# Side-chain swaps in a minibinder against a DUF4892 domain protein

## The starting design

The target was a DUF4892 domain-containing protein from Pseudomonadota, and its sequence may represent just one domain. The binder was a 66-residue miniprotein. All structures and outcomes here come from prediction, not measurement, and real binding may differ.

Target sequence: MRLIPIFALSSLAAAPLSGGAASASIPSCPAPFARLLGDEVFRDYAVRLTLNSFRVVQPDVSSGRARRYRTAIREGAAQGPNFADHYTIIRIGCGAATLCIAIADATTGHVYFPQALASAEALIVDTGRMEVDTLNFRRDSRLLIVVGSPNERTRRAGISTYIWRSGRLNLVRFTPAAELCGLQASTRF

Starting binder sequence: MSRVERLAEALEAPIASAELVSMRLEERNGETRLRVRLRDPAGVERTLLVFNGEDVAERLARRRAR

Here is the predicted structure of the unmutated complex.
Amino acid sequence: MRLIPIFALSSLAAAPLSGGAASASIPSCPAPFARLLGDEVFRDYAVRLTLNSFRVVQPDVSSGRARRYRTAIREGAAQGPNFADHYTIIRIGCGAATLCIAIADATTGHVYFPQALASAEALIVDTGRMEVDTLNFRRDSRLLIVVGSPNERTRRAGISTYIWRSGRLNLVRFTPAAELCGLQASTRF
Amino acid sequence: MSRVERLAEALEAPIASAELVSMRLEERNGETRLRVRLRDPAGVERTLLVFNGEDVAERLARRRAR
């Protein structure tokens, strides 16, 4: 017997807050991206670059999600490593106002789809004068900073900081979008 | 309501209550994003950014044309 509720009540939460939801989703001040995305943040998780010390292996796109997104993965990997020394973060459009990722290991050709960040839903942010991306990362750091809602979870709307290790993203900091203005006023993290 | 509709709706109130300085679609790192610059009644300028925002921009334009 099928007992799946037809009435997908997910829309219920949006209806009662038609006016309030619009107000709640708009930031009241610039987020402190100069601090949150500063060089020192990435440097705390620095890695040594292995320039010209390995042979680049093509990404394995033979099956599963890697096959589904094979064009994006091949094109992204062809640009070379951009994350944590020998990894390539590949941005994949996976729906309107949504970004997905794959992470390719240039030394093995293995392609990861981290469970901690299968997707990110767009977040309206006040950037001030900073240039800010959905995904913020460097080749010389294990740090990945995400502006959005990881896995499209409303409770995760904000800025999520991950460390990449052993094929996994581990969350080490989360600042909810609603708290960004309070962080701006603080002289210390 | 779709996420595109929610984001477009969320942008309507600030745009209606402020002077719209500019609204542009931009390309950066293979990602299209919507940049909205506003000046509020107090004269404070704000820059709102919506990542991967092409569909949001289109929906917002349709909503404002009604």

The binder's strand 3 lay along the target's 123–127 segment, with Leu49 and Thr47 making backbone hydrogen bonds to target Val125 and Thr127. On the same strand, Phe51 rested against a patch that included target Val125, Val132 and Val147. From helix 1, binder Leu7 and Leu11 covered target Ile124, while Arg3 reached target Glu121 and Glu152. Arginines on strands 1 and 2 faced the acidic target loop carrying Glu131 and Asp133.

Each trial swapped one or more binder residues in the best design so far, called the reference, and was compared with it.

## Helix 1 and strand 3

In trial 1, Ser17 to Gly scored about level with the reference and was not kept. Neither residue made lasting contact with the target from this helix 1 position.

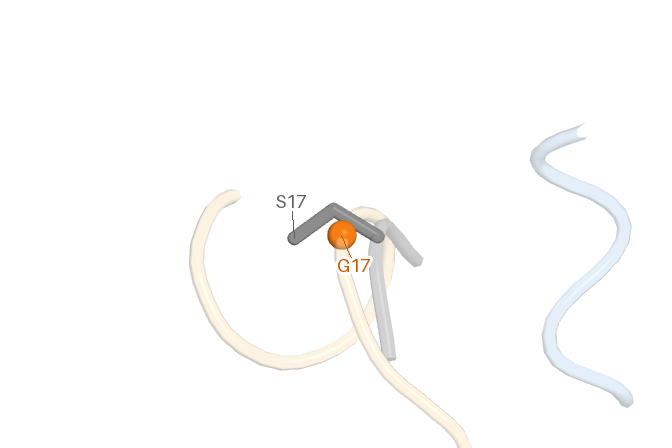
Ser17 to Gly, with the old binder overlaid on the new pose and no target residue near enough to draw; close-ups show old side chains in gray, new ones in orange and target residues in blue. Each close-up shows one of several predicted models, with close polar atoms joined by dashes; the text follows the consensus of the predictions, so the two can differ.

Trial 2 combined Val44 to Glu with Phe51 to His, both on strand 3, and scored above the reference. Position 44 stayed clear of the target. His51 gave up the phenyl ring's contacts with target Val125, Val132, Asp133 and Val147, but stayed against Thr134 and hydrogen-bonded to it. A smaller ring may have fitted this partly polar site more easily, although neither swap was tested alone. Both were carried forward.

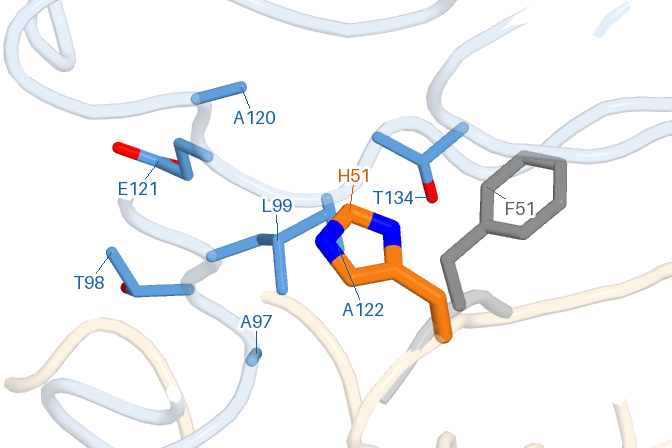
Phe51 to His, with target residues including Thr98, Leu99, Ala122 and Thr134.

Arg3 to Trp and Glu45 to Leu, in trial 3, scored far below the reference. The variant could not be placed reliably on the target. Binder Arg3 had formed salt bridges with target Glu121 and Glu152 and hydrogen bonds to Thr98 and the Ala96 backbone, a network that a bulky, uncharged indole could hardly reproduce. Glu45, on strand 3, had made no stable contact, so Arg3 was the likelier source of the loss.

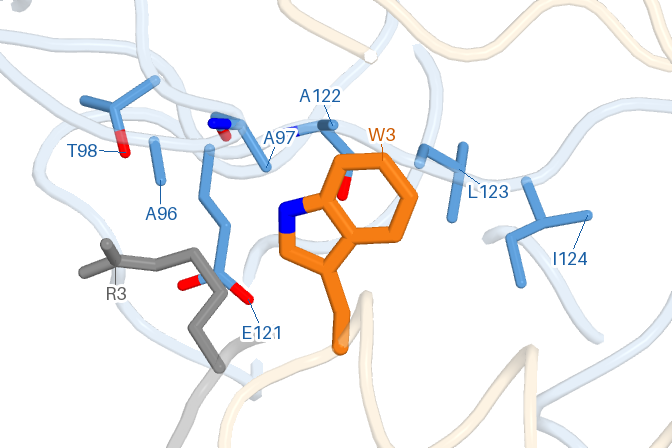
Arg3 to Trp, overlaid on the earlier design's pose, near target Ala96, Ala97, Thr98 and Glu121.

Trial 4 changed Arg46 to Val and Leu49 to Ala, and the result scored below the reference. Val46 still touched target Asp126, but the arginine's salt bridge to it and hydrogen bond to the target Pro27 backbone were gone. Ala49 only grazed the target, without leucine's packing on Thr127 or backbone bond to Val125. The binder shifted, and a new backbone bond from its Thr47 to target Asp126 apparently did not compensate for the disturbed strand pairing.

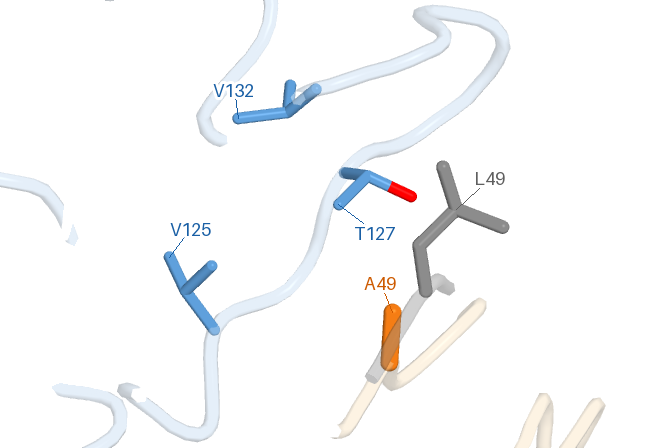
Leu49 to Ala, with target Val125, Thr127 and Val132.

## Strand 2 and the surrounding contacts

In trial 5, Glu31 to Asn together with Arg33 to Glu scored far below the reference. Position 31 only brushed the target before and after. Binder Arg33, however, had formed salt bridges with target Glu131 and Asp133, and its replacement put a negative charge beside Asp133. Glu33 hydrogen-bonded to target Thr134 and binder Arg35 reached Asp133, but helix 1 lost its hold on target Ile26. Charge reversal against an acidic loop was a plausible cause, though not an isolated one.

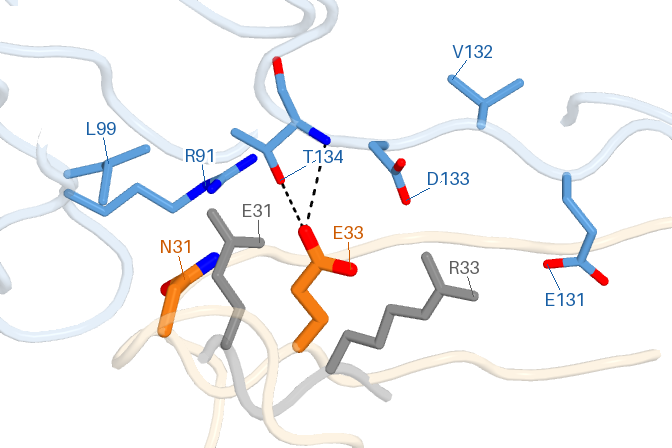
Arg33 to Glu and Glu31 to Asn, with target residues including Arg91, Glu131, Asp133 and Thr134.

The helix 1 swaps of trial 6, Glu9 to Leu and Leu11 to Tyr, also scored far below the reference. No dependable pose emerged. Glu9 had stayed off the target, whereas Leu11 had rested on target Ile124. Tyrosine may have been too large for that aliphatic contact, or leucine at position 9 may have been unfavorable within the binder itself.

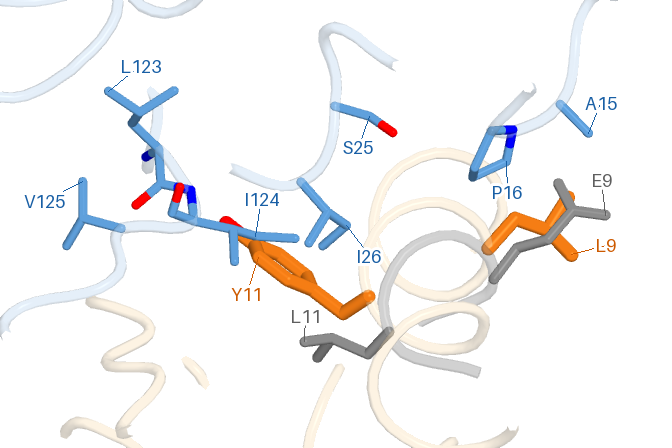
Leu11 to Tyr and Glu9 to Leu, overlaid on the earlier design's pose, with target residues including Ile26, Ile124 and Val125.

Trial 7 introduced Pro14 to Ile, Arg28 to His and Asn52 to Gly, which together scored far below the reference. The binder moved, and its residue 14 left target Ile26. On strand 1, His28 made a hydrogen bond to target Asp133 in place of a salt bridge, and binder Arg33 lost its own bridge to that residue. In the loop after strand 3, Gly52 kept the backbone bond to target Ala97 but lost asparagine's packing there and its hydrogen bond to Thr98. Any of these losses could have contributed.

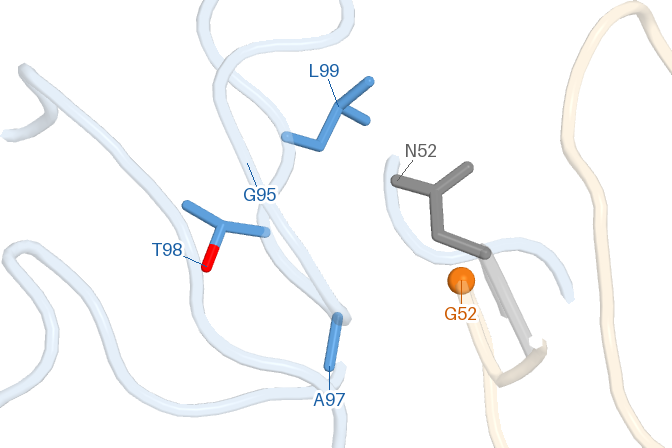
Asn52 to Gly, with target Gly95, Ala97, Thr98 and Leu99.

## Strand 3 and the flanking helices

With Pro14 to Ala, His51 to Leu and Leu60 to Ile, trial 8 scored above the reference. Leu51 exchanged histidine's contacts with target Thr134 for packing on Val125, Asp133 and Val147, and its backbone bonded to target Leu123. Binder Glu31 also settled against target Leu99 and Asp133 and hydrogen-bonded to the Thr134 backbone. Ala14 no longer touched target Ile26, and position 60, in helix 2, remained outside the interface. Among other losses, binder Leu11 left target Ile124 and Thr47 lost its backbone bond to target Thr127.

Leucine, like histidine, is smaller than the original phenylalanine, and it may have filled the valine-lined patch while allowing the strands to pair. Its share of the gain could not be separated, and all three swaps were carried forward.

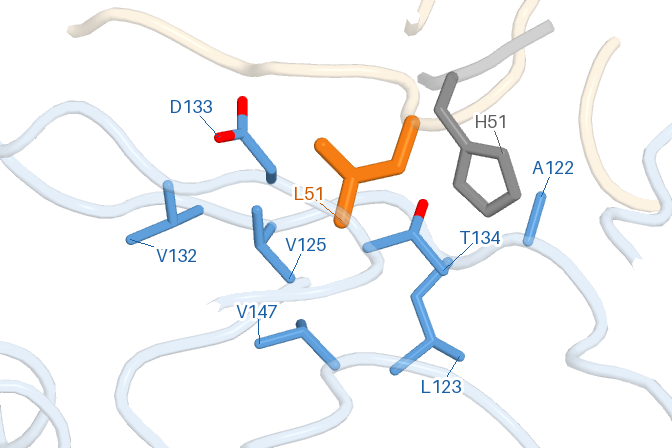
His51 to Leu, with target residues including Leu123, Val125, Asp133 and Val147.

Trial 9, Arg3 to Asn with Leu48 to Asn, scored below this new reference. Asn3 kept the hydrogen bond to the target Ala96 backbone but offered Glu121 only a neutral hydrogen bond instead of a salt bridge. Asn48 touched target Leu183, whereas leucine had lain against Asp126. The pose shifted, and binder Leu51 came off target Val125. The missing charge, the missing nonpolar side chain or both may have been responsible.

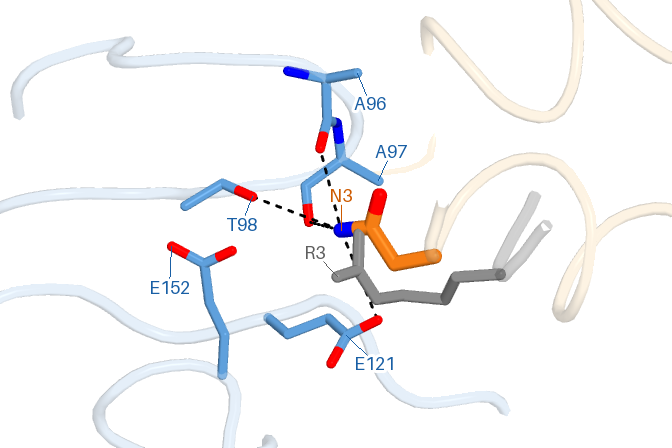
Arg3 to Asn, with target Ala96, Ala97, Thr98, Glu121 and Glu152.

## Strand 2, its adjoining loop and the central interface

Glu31 to Val, alone in trial 10, scored far below the reference. By this stage binder Glu31 formed a salt bridge with target Arg91 and hydrogen bonds to Thr134 and the Leu135 backbone, despite lying near the like-charged Asp133. Valine, short and nonpolar, retained only the contact with target Leu99. The binder shifted, and its Leu51 lost both the backbone bond to target Leu123 and the packing on Val125, suggesting that the glutamate helped hold the wider interface in place.

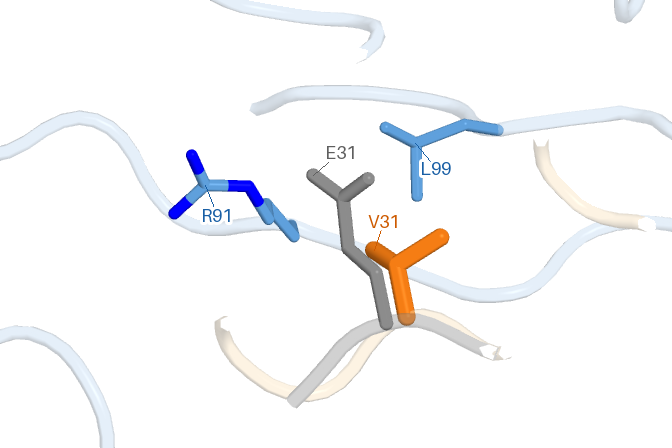
Glu31 to Val, with the old binder overlaid on the new pose, near target Arg91 and Leu99.

In trial 11, Glu9 to Asp scored above the reference and was carried forward. The swap shortened a helix 1 side chain while keeping its charge. The pose shifted, but neither residue had a stable contact with the target, so the contacts did not explain the gain.

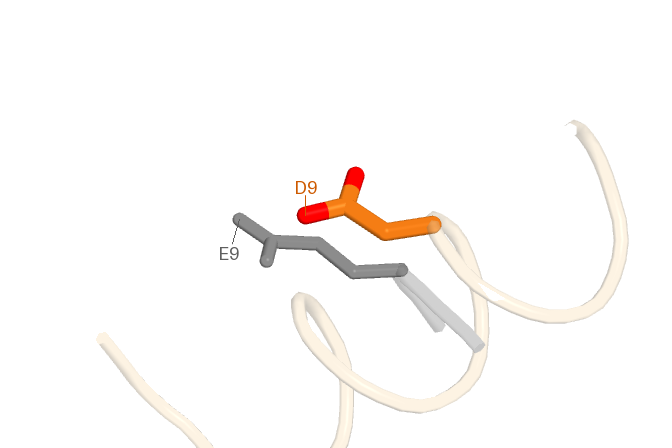
Glu9 to Asp, with no target residue near enough to draw.

Trial 12 brought together Arg6 to Gln, Ala10 to Trp and Val50 to Phe, and scored far below the reference. The prediction gave no trustworthy placement. In the reference, binder Arg6 was no longer engaged, Ala10 lightly touched target Ile26 and Ile124, and Val50 sat on Ile124. Large aromatic rings from both helix 1 and strand 3 may have overcrowded the space around that isoleucine.

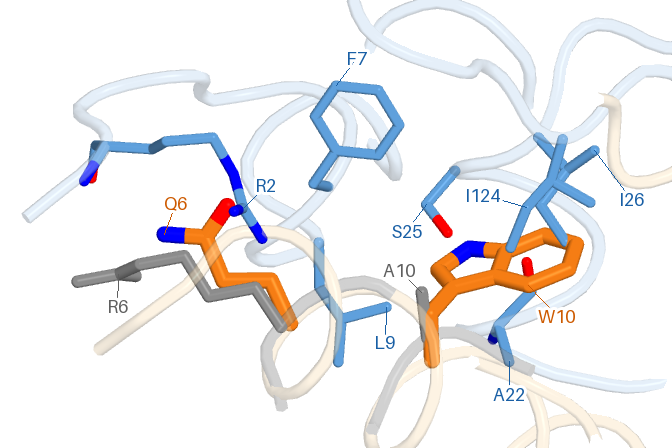
Ala10 to Trp and Arg6 to Gln, overlaid on the earlier design's pose, with target residues including Ser25, Ile26 and Ile124.

Asn29 to Val and Leu48 to Ile scored below the reference in trial 13. In the loop before strand 2, Val29 kept the backbone bond to target Arg91 but could not donate asparagine's hydrogen bond to Asp133, and neighboring binder Arg28 lost contact with target Glu131. Ile48 lay against target Asp126 as leucine had. The contacts pointed toward position 29, though an effect of isoleucine's different branching was not excluded.

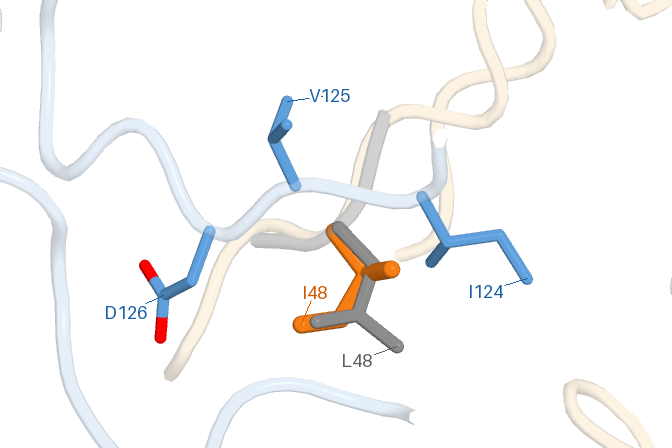
Leu48 to Ile, with the old binder overlaid on the new pose, beside target Ile124, Val125 and Asp126.

Trial 14 paired Ser17 to Ala with Glu31 to Gln and scored far below the reference. Position 17 again stayed off the target. Gln31 preserved the hydrogen bonds to the backbone of target Thr134 and Leu135, but lost the salt bridge with Arg91, the bond to the Thr134 side chain and the contact with Leu99. Because glutamine closely matches glutamate in shape, the missing charge was the likely cause.

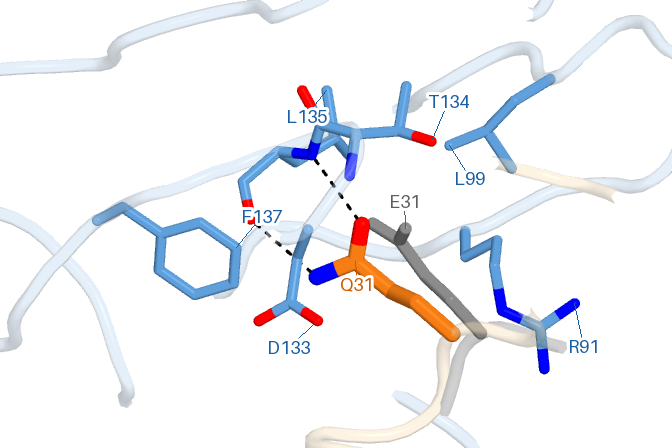
Glu31 to Gln, with target residues including Arg91, Asp133, Thr134 and Leu135.

In trial 15, the single swap Glu31 to Met scored far below the reference. Methionine was long enough to lie against target Arg91 and Leu99, but made neither the salt bridge nor the hydrogen bonds. The pose shifted, and binder Asn29 lost its backbone bond to target Arg91. As with valine, nonpolar contact appeared to be a poor substitute for the carboxylate.

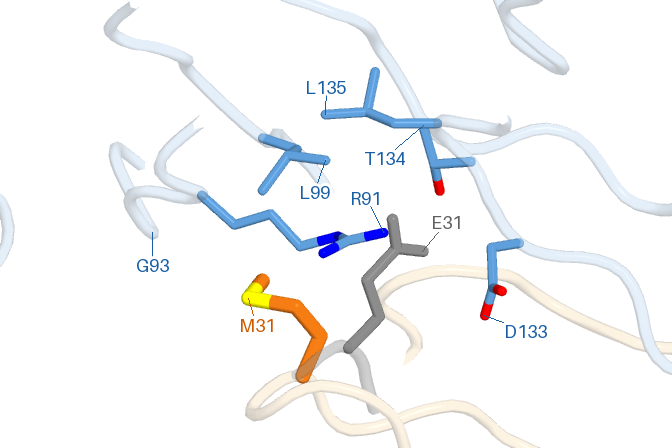
Glu31 to Met, with target residues including Arg91, Leu99, Thr134 and Leu135.

## The resulting design

The best design overall came from trial 11. It differed from the start by Glu9 to Asp, Pro14 to Ala, Val44 to Glu, Phe51 to Leu and Leu60 to Ile, and it scored far above the starting design, with a confidently predicted interface. Of the changed residues, only Leu51 steadily contacted the target.

Final binder sequence: MSRVERLADALEAAIASAELVSMRLEERNGETRLRVRLRDPAGEERTLLVLNGEDVAERIARRRAR

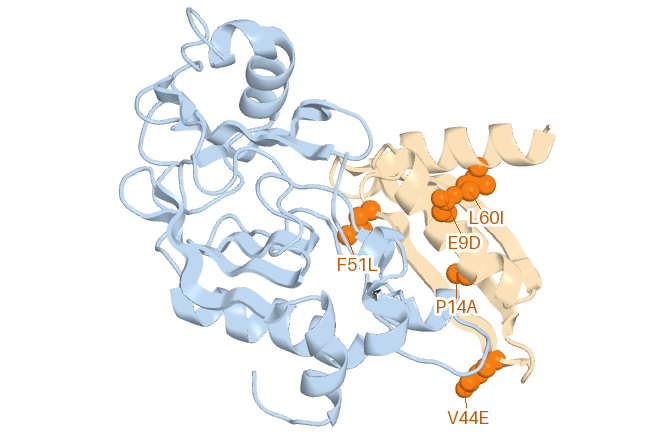
The whole final complex, with the target in pale blue, the binder in pale orange and side chains that differ from the start as orange spheres.

## What the target wants from a binder

The predictions favored a binder strand paired with the target's edge, through backbone bonds from positions 49 and 51 to target Val125 and Leu123. The preferred designs had leucine at binder positions 48, 49 and 51, the last reaching target Val147, with Leu7 and Val50 covering target Ile124. Variants that put aromatic residues at binder positions 10, 11 or 50 fared poorly, although each carried other swaps.

The clearest preference was for glutamate at binder position 31, facing target Arg91, Thr134 and Leu135. Valine and methionine each scored far below it on their own, as did glutamine and asparagine in combinations.

Elsewhere, the predictions favored positive charge against the target's acids: binder Arg3 at Glu121 and Glu152, Arg28, Arg33 and Arg35 at the Glu131–Asp133 loop, and Arg46 at Asp126. Binder Asn29 added a hydrogen bond to target Asp133, and Asn52 lay against target Ala97. Support for these positions came from contacts and combined swaps, so it was less direct. On the predicted evidence, the changes to avoid are neutralizing Glu31, removing or reversing the interface arginines' charges, trimming the paired strand's side chains and crowding target Ile124.